How does a small helical protein hold a surface where greasy side chains lie among positive charges? That is the problem posed by this acyltransferase from Candidatus Woesearchaeota archaeon, whose helices present phenylalanine, leucine and isoleucine beside arginine and lysine.

Target sequence: MNKPIARKHQNVIRVFKNKIICLIARYCISNSLRIFLYRFAGVKIGKNVFIGIETFLDDQFPHLIKIEDNVVISFRAILVVHDMKKVVRPIIIRKNSYIGCSSIILPGIIVGENSFVAAGSVVTKDVLSDTVVAGVPAKFLKKMDKSIR

Starting binder, 68 residues: DDDDEGYVSPDESLEEVYKNDPGSPLAAVLRLVIALAREDGDLTPEEEEAVAAMEAAVAKIEEELRRQ

The two are predicted to dock like this:
Amino acid sequence: MNKPIARKHQNVIRVFKNKIICLIARYCISNSLRIFLYRFAGVKIGKNVFIGIETFLDDQFPHLIKIEDNVVISFRAILVVHDMKKVVRPIIIRKNSYIGCSSIILPGIIVGENSFVAAGSVVTKDVLSDTVVAGVPAKFLKKMDKSIR
Amino acid sequence: DDDDEGYVSPDESLEEVYKNDPGSPLAAVLRLVIALAREDGDLTPEEEEAVAAMEAAVAKIEEELRRQ
């Protein structure tokens, strides 16, 4: 799990701009445009990434979300890096992972390579590489095959 | 170099939009995003690069529409 980062002063105008850009990205129909807009807002997004419609990426601290190559995030997922205690924890989605629709990734979570988060899961702890997790809270279900595609 | 893993330039990212969504009202959306980006007037170097790419994309789209 990523360590907490002290909440810094934020430029109000920049945060407002980023929130609007993320709103457009969240609801646009084109995946490629969504990816471009999230990158412009500061989300670190690798190559060959899919992010489904209505997925919410934390628009207060978008630069603290990293999505590596070949990740698929299905529709209506939620990735948040901050909590009510005003402490922020980055999220990293490692390469070749799948985030199922309507799943929630909590602050500070690292989703390991080639892992699978089942639809509707609430991920409260790191996901080990090459594993499938499911449920609320998400728990280990089984190992993934290391061969991909 | 060590940051090339996963980096995608604004031009490369926009090229994917063209390729995958040629019928999109992309120029109008990009014009809105450009306007929002220039609202505070203090863009980072990365933002300046992305805005330049968006402006080039808008010009390209509008030129193509004029040929029709």

Every structure and outcome here comes from computational prediction, with nothing measured in a lab. Each candidate is made from, and compared with, the best design so far, called the parent.

True or false: does E5P/S13D/E39L weaken the binder's hold? False; predicted binding strengthens, and this becomes the parent. In the binder's first helix, Asp13 turns serine's hydrogen bond with target Arg39 into a salt bridge. In the second, Leu39 reaches target Phe16, where glutamate had no lasting contact, and neighbouring Asp40 gains a salt bridge to target Arg14. Pro5, in the opening loop, removes a negative charge near target Asp69. Any of these could help.

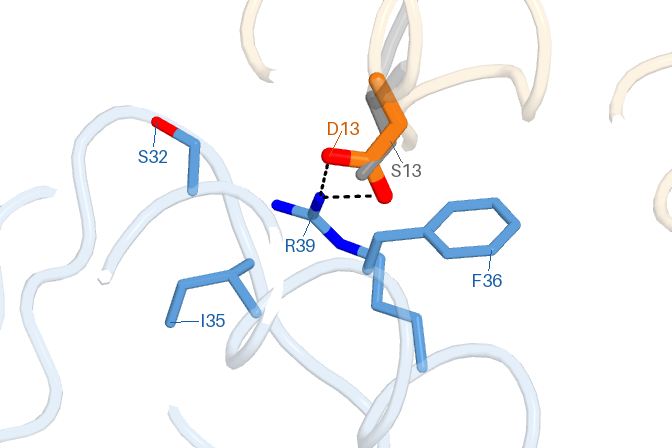
S13D with target Ser32, Ile35, Phe36 and Arg39, showing the old side chain in gray, the new in orange and the target's residues in blue. These views use one predicted model apiece and draw its polar contacts as dashes; a bond that most other predictions lack is treated as absent in the text.

Would V17N/D40Y/V51I make binding worse or better? Far worse, in prediction, with no reliable placement on the target. In the parent, Val17 rests against target Ser32 and Leu33, Val51 meets target Phe40, and Asp40 pairs with target Arg14 and Lys17. Losing that charge while making a greasy contact polar may explain the drop.

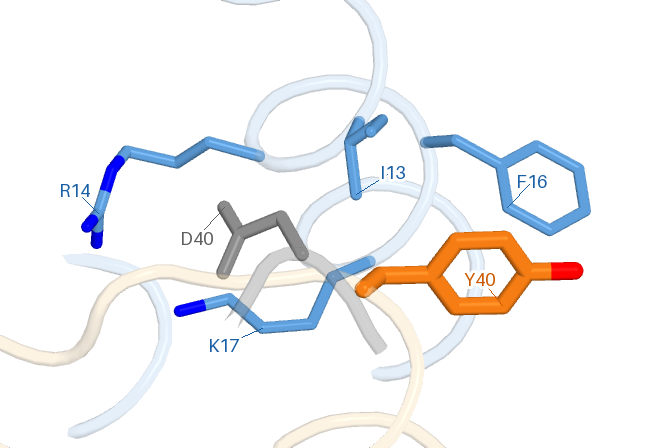
D40Y with target Ile13, Arg14, Phe16 and Lys17.

How would you characterise the effect of L30F/L32G/L36S? Very unfavourable: modelled binding suffers, and the binder's position becomes uncertain. Its second helix normally lays Leu32 on target Ile24 and Leu36 on target Ile20, while its Leu30 grazes target Phe36. Glycine and serine remove much of that nonpolar surface, and glycine may also loosen the helix.

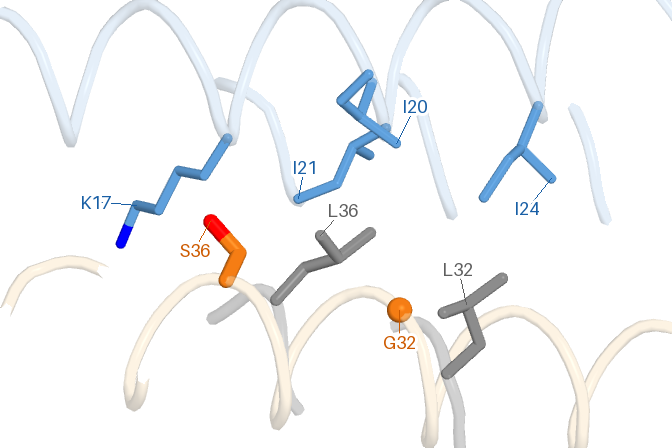
L36S and L32G, overlaid on the parent's pose, with target Lys17, Ile20, Ile21 and Ile24.

Does Y7E/P10D/A37L make the binder stickier? No, it is predicted to be much less sticky, and no convincing complex emerges. The parent's Tyr7 and Pro10 only brush the target, but its Ala37 sits against target Phe40, with a backbone hydrogen bond to target Lys17. Leucine might crowd that spot, though the two new acids could also be responsible.

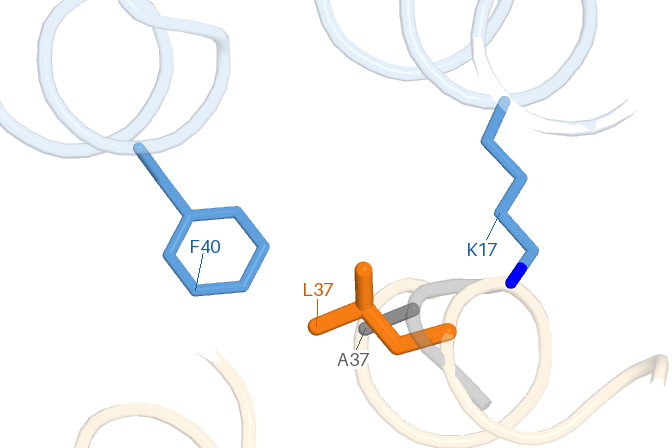
A37L with target Lys17 and Phe40.

With D13E/L26E/A50S, is binding tightened or loosened? Greatly loosened, by the look of the prediction, which leaves the new contacts unresolved. Binder Leu26 and Ala50 lie against target Leu33 and Phe40 respectively, so polar replacements probably suit them poorly. Binder Glu13 keeps the charge that pairs with target Arg39, but on a longer arm.

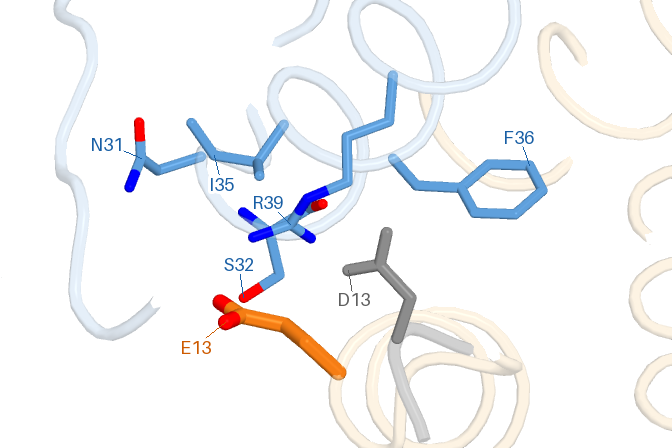
D13E, overlaid on the parent's pose, with target Asn31, Ser32, Ile35, Phe36 and Arg39.

What would you expect from P10L? Expect weaker binding, by this computation. In the first helix, proline hardly reaches target Phe36, whereas leucine meets target Phe36, Arg39 and Phe40. Meanwhile, binder Asp40 moves its packing from target Ile13 to Arg14. These contacts do not explain the loss: touching more of the target guarantees nothing.

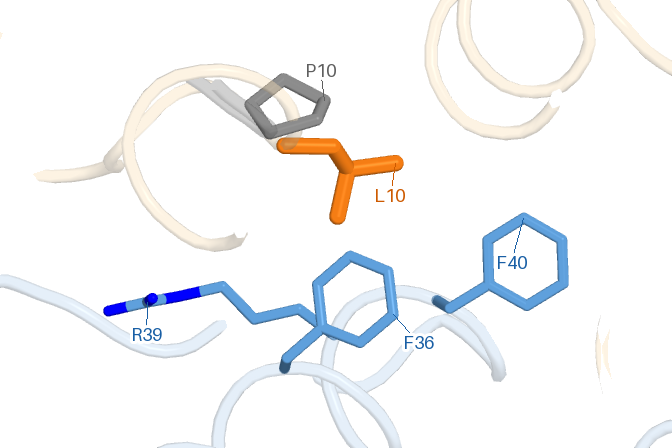
P10L with target Phe36, Arg39 and Phe40.

True or false: does Y7H/L30M/M54A make a weaker binder? True, far weaker in prediction, with no dependable docking. The parent's Tyr7 and Leu30 are marginal contacts, but its third helix sets Met54 against both target Phe36 and Phe40. Alanine is probably too short to cover those rings, although its effect is not isolated.

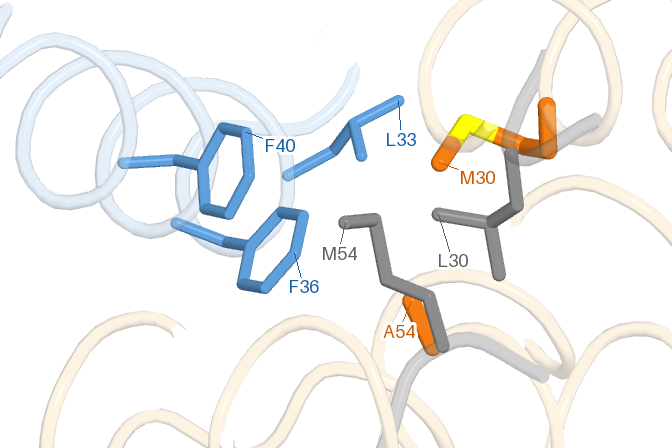
M54A and L30M with target Leu33, Phe36 and Phe40.

Would L30V/L39F/L43R leave binding worse or better? Much worse, as modelled, and the new arrangement is unclear. Binder Leu43, in a loop, skims target Arg14 and Lys17, so arginine there may be repelled. The binder also puts a bulkier ring where its Leu39 meets target Phe16, and a poorer helix former at position 30.

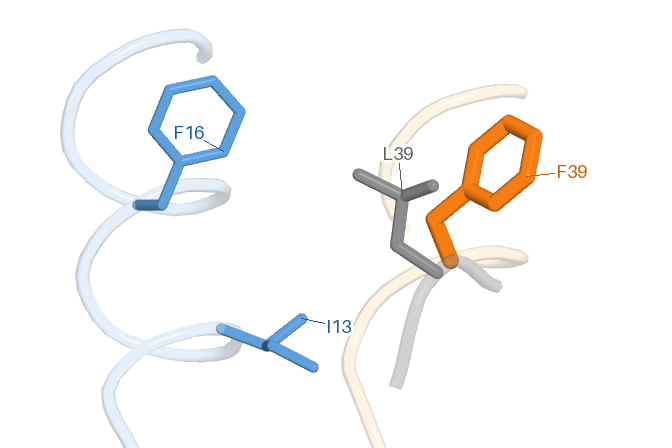
L39F, overlaid on the parent's pose, with target Ile13 and Phe16.

How should the effect of N20S/L39P/E47D be described? Strongly unfavourable: predicted binding suffers, and the binder cannot be placed with confidence. Proline at its position 39 may disrupt the second helix. The other changes shorten binder Asn20, which hydrogen-bonds to target Ser32, and binder Glu47, which touches target Phe40 and pairs with target Arg14 and Lys17.

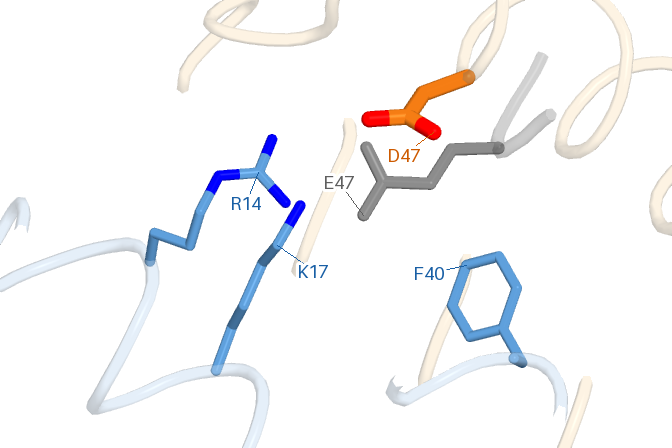
E47D, overlaid on the parent's pose, with target Arg14, Lys17 and Phe40.

Is the binder stickier with V29W/L30W/E47Y? No, far less sticky by prediction, with no trustworthy bound structure. The parent's Val29 and Leu30 make only glancing contacts, while its Glu47 lies by target Arg14, Lys17 and Phe40. Three large aromatics may overcrowd the interface or the binder's own fold.

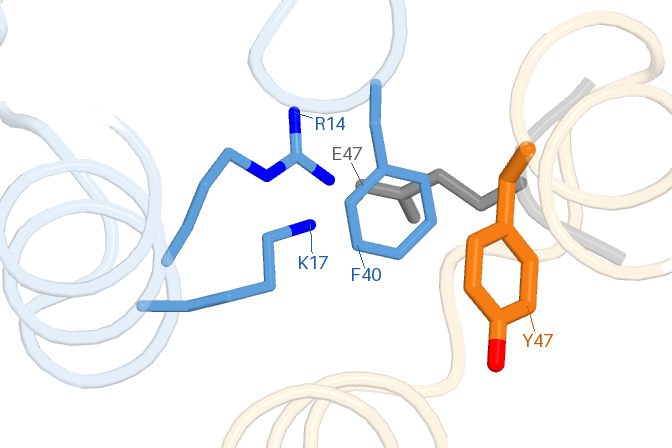
E47Y with target Arg14, Lys17 and Phe40.

Does L14V tighten binding or loosen it? It tightens predicted binding, and this candidate becomes the parent. Like leucine, valine in the first helix rests on target Phe36. Binder Val17 and Ala50 now reach that ring too, and binder Asp40 shifts its packing from target Ile13 to Arg14. The smaller side chain may let the helices close around the ring.

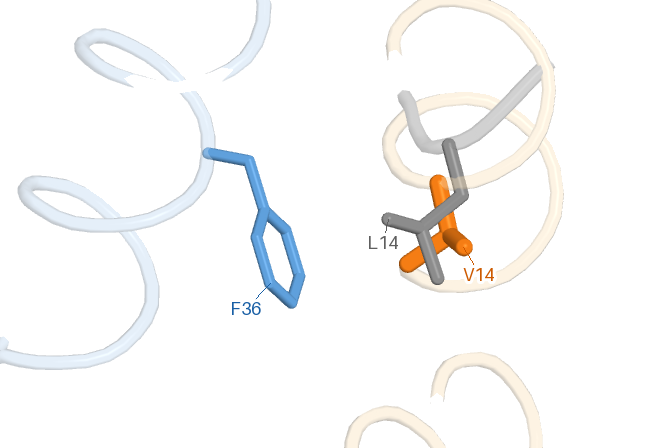
L14V with target Phe36.

What would you expect if P10L/D11A/E47Q were applied? Expect stronger binding, as computed; all three changes carry forward. Binder Leu10 meets target Phe36, Arg39 and Phe40, where proline had no stable contact, while position 11 stays off the interface. Binder Gln47 gives up salt bridges to target Arg14 and Lys17, but still touches target Phe40 and now hydrogen-bonds to its backbone. Binder Asp42 gains a salt bridge to target Arg14, perhaps compensating. Since P10L alone hurt an earlier parent, either its effect depends on its surroundings or the other changes outweigh it.

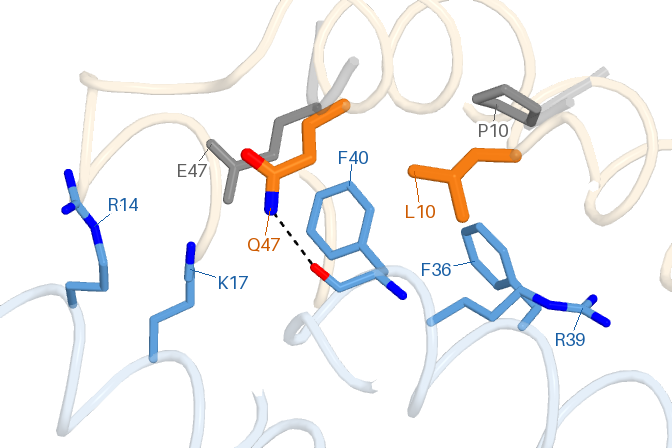
E47Q and P10L with target Arg14, Lys17, Phe36, Arg39 and Phe40.

True or false: does A37S weaken binding? True, and the predicted loss is large. Serine in the second helix still meets target Phe40, but the binder shifts. Its Tyr7 reaches target Phe36, its Val8 and Leu10 leave target Arg39, and its Asp4 loses a salt bridge to target Lys66. The added hydroxyl may unsettle packing in this particular parent.

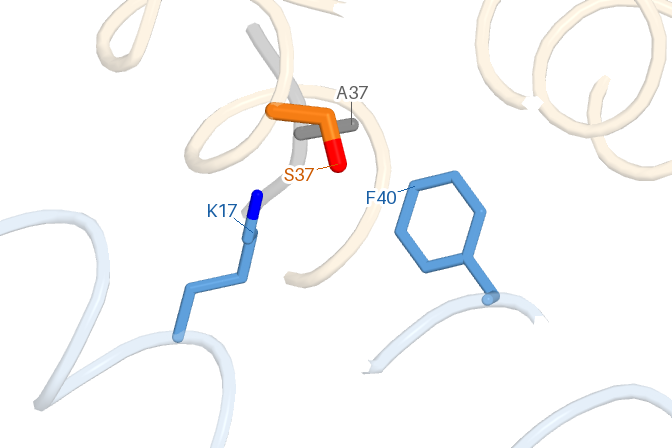
A37S with target Lys17 and Phe40.

Would Y7G/S24A/A37S make binding worse or better? Better, in prediction, giving a new parent. Binder Ser37 keeps alanine's contact with target Phe40, and binder Val33 gains target Ile21, though the salt bridge to target Lys66 again disappears. Binder Gly7 drops tyrosine's faint contact with target Lys47, and position 24 remains off the interface. Because A37S alone hurt the same parent, one or both companion changes must account for the reversal. Perhaps removing the tyrosine disfavours the shifted arrangement, or alanine steadies the second helix.

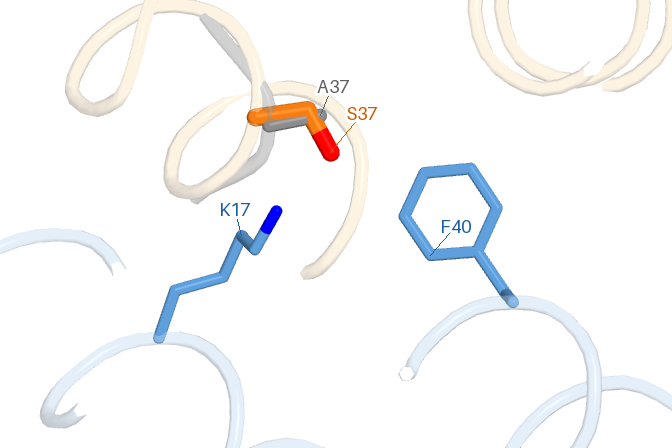
A37S beside target Lys17 and Phe40.

How would you characterise D3A/V33A/L39G? Very unfavourable: computed binding suffers, with no clear way to dock. In the parent, Asp3 pairs with target Lys44, Val33 spans target Ile21 and Phe40, and Leu39 just brushes target Ile13. Trimming all three probably costs charge pairing, nonpolar contact and helix stability.

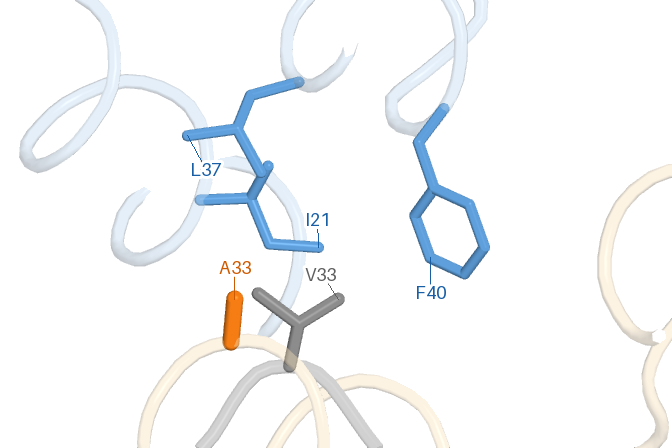
V33A with target Ile21, Leu37 and Phe40.

Does N20G/V29A/M54L make the binder stickier? No, much less sticky, as modelled. Binder Gly20 loses the hydrogen bond to target Ser32, and binder Leu54 keeps target Phe36 but misses Phe40. Although its Ala29 settles against target Ile24, the binder shifts, and its Val8 and Leu10 leave target Arg39. Branched leucine may lack methionine's flexible reach, but the changes cannot be separated.

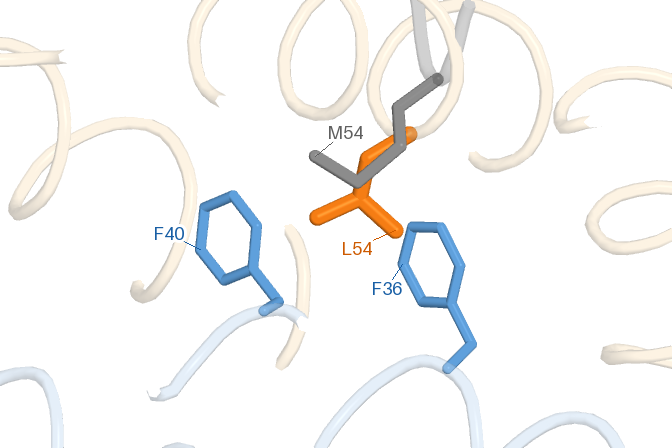
M54L with target Phe36 and Phe40.

The best design is the one that adds Y7G/S24A/A37S. Altogether it carries E5P/Y7G/P10L/D11A/S13D/L14V/S24A/A37S/E39L/E47Q, and it is predicted to bind far better than the start, with a confidently modelled interface.

Final sequence: DDDDPGGVSLAEDVEEVYKNDPGAPLAAVLRLVIALSRLDGDLTPEQEEAVAAMEAAVAKIEEELRRQ

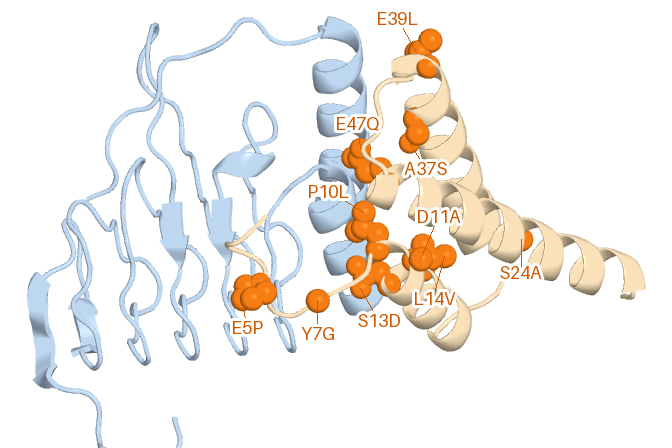
The whole final complex, with the target pale blue, the binder pale orange and side chains that differ from the start as orange spheres.

The predictions favour a snug, mostly nonpolar cover for target Phe36 and Phe40, supplied by binder Leu10, Val14, Val33, Ala50, Val51 and Met54. Binder Val17 extends it to target Leu33, and binder Leu36 to target Phe16 and Ile20. Fit seems to matter more than bulk, since valine beats leucine at position 14.

Around that patch, they favour acids facing the target's positive charges: binder Asp13 with target Arg39, Asp3 with target Lys44, Asp40 with target Arg14 and Lys17, and Asp42 with target Arg14. The binder's neutral amides, Asn20 and Gln47, hydrogen-bond to target Ser32 and the backbone of target Phe40 respectively.

The predictions disfavour candidates that strip nonpolar contacts, add large aromatics, or put glycine or proline into the second helix, though that evidence comes from combined changes. Avoid treating binder Leu10 or Ser37 as a gain in itself: each lowers predicted binding alone and appears in a better design only alongside other changes.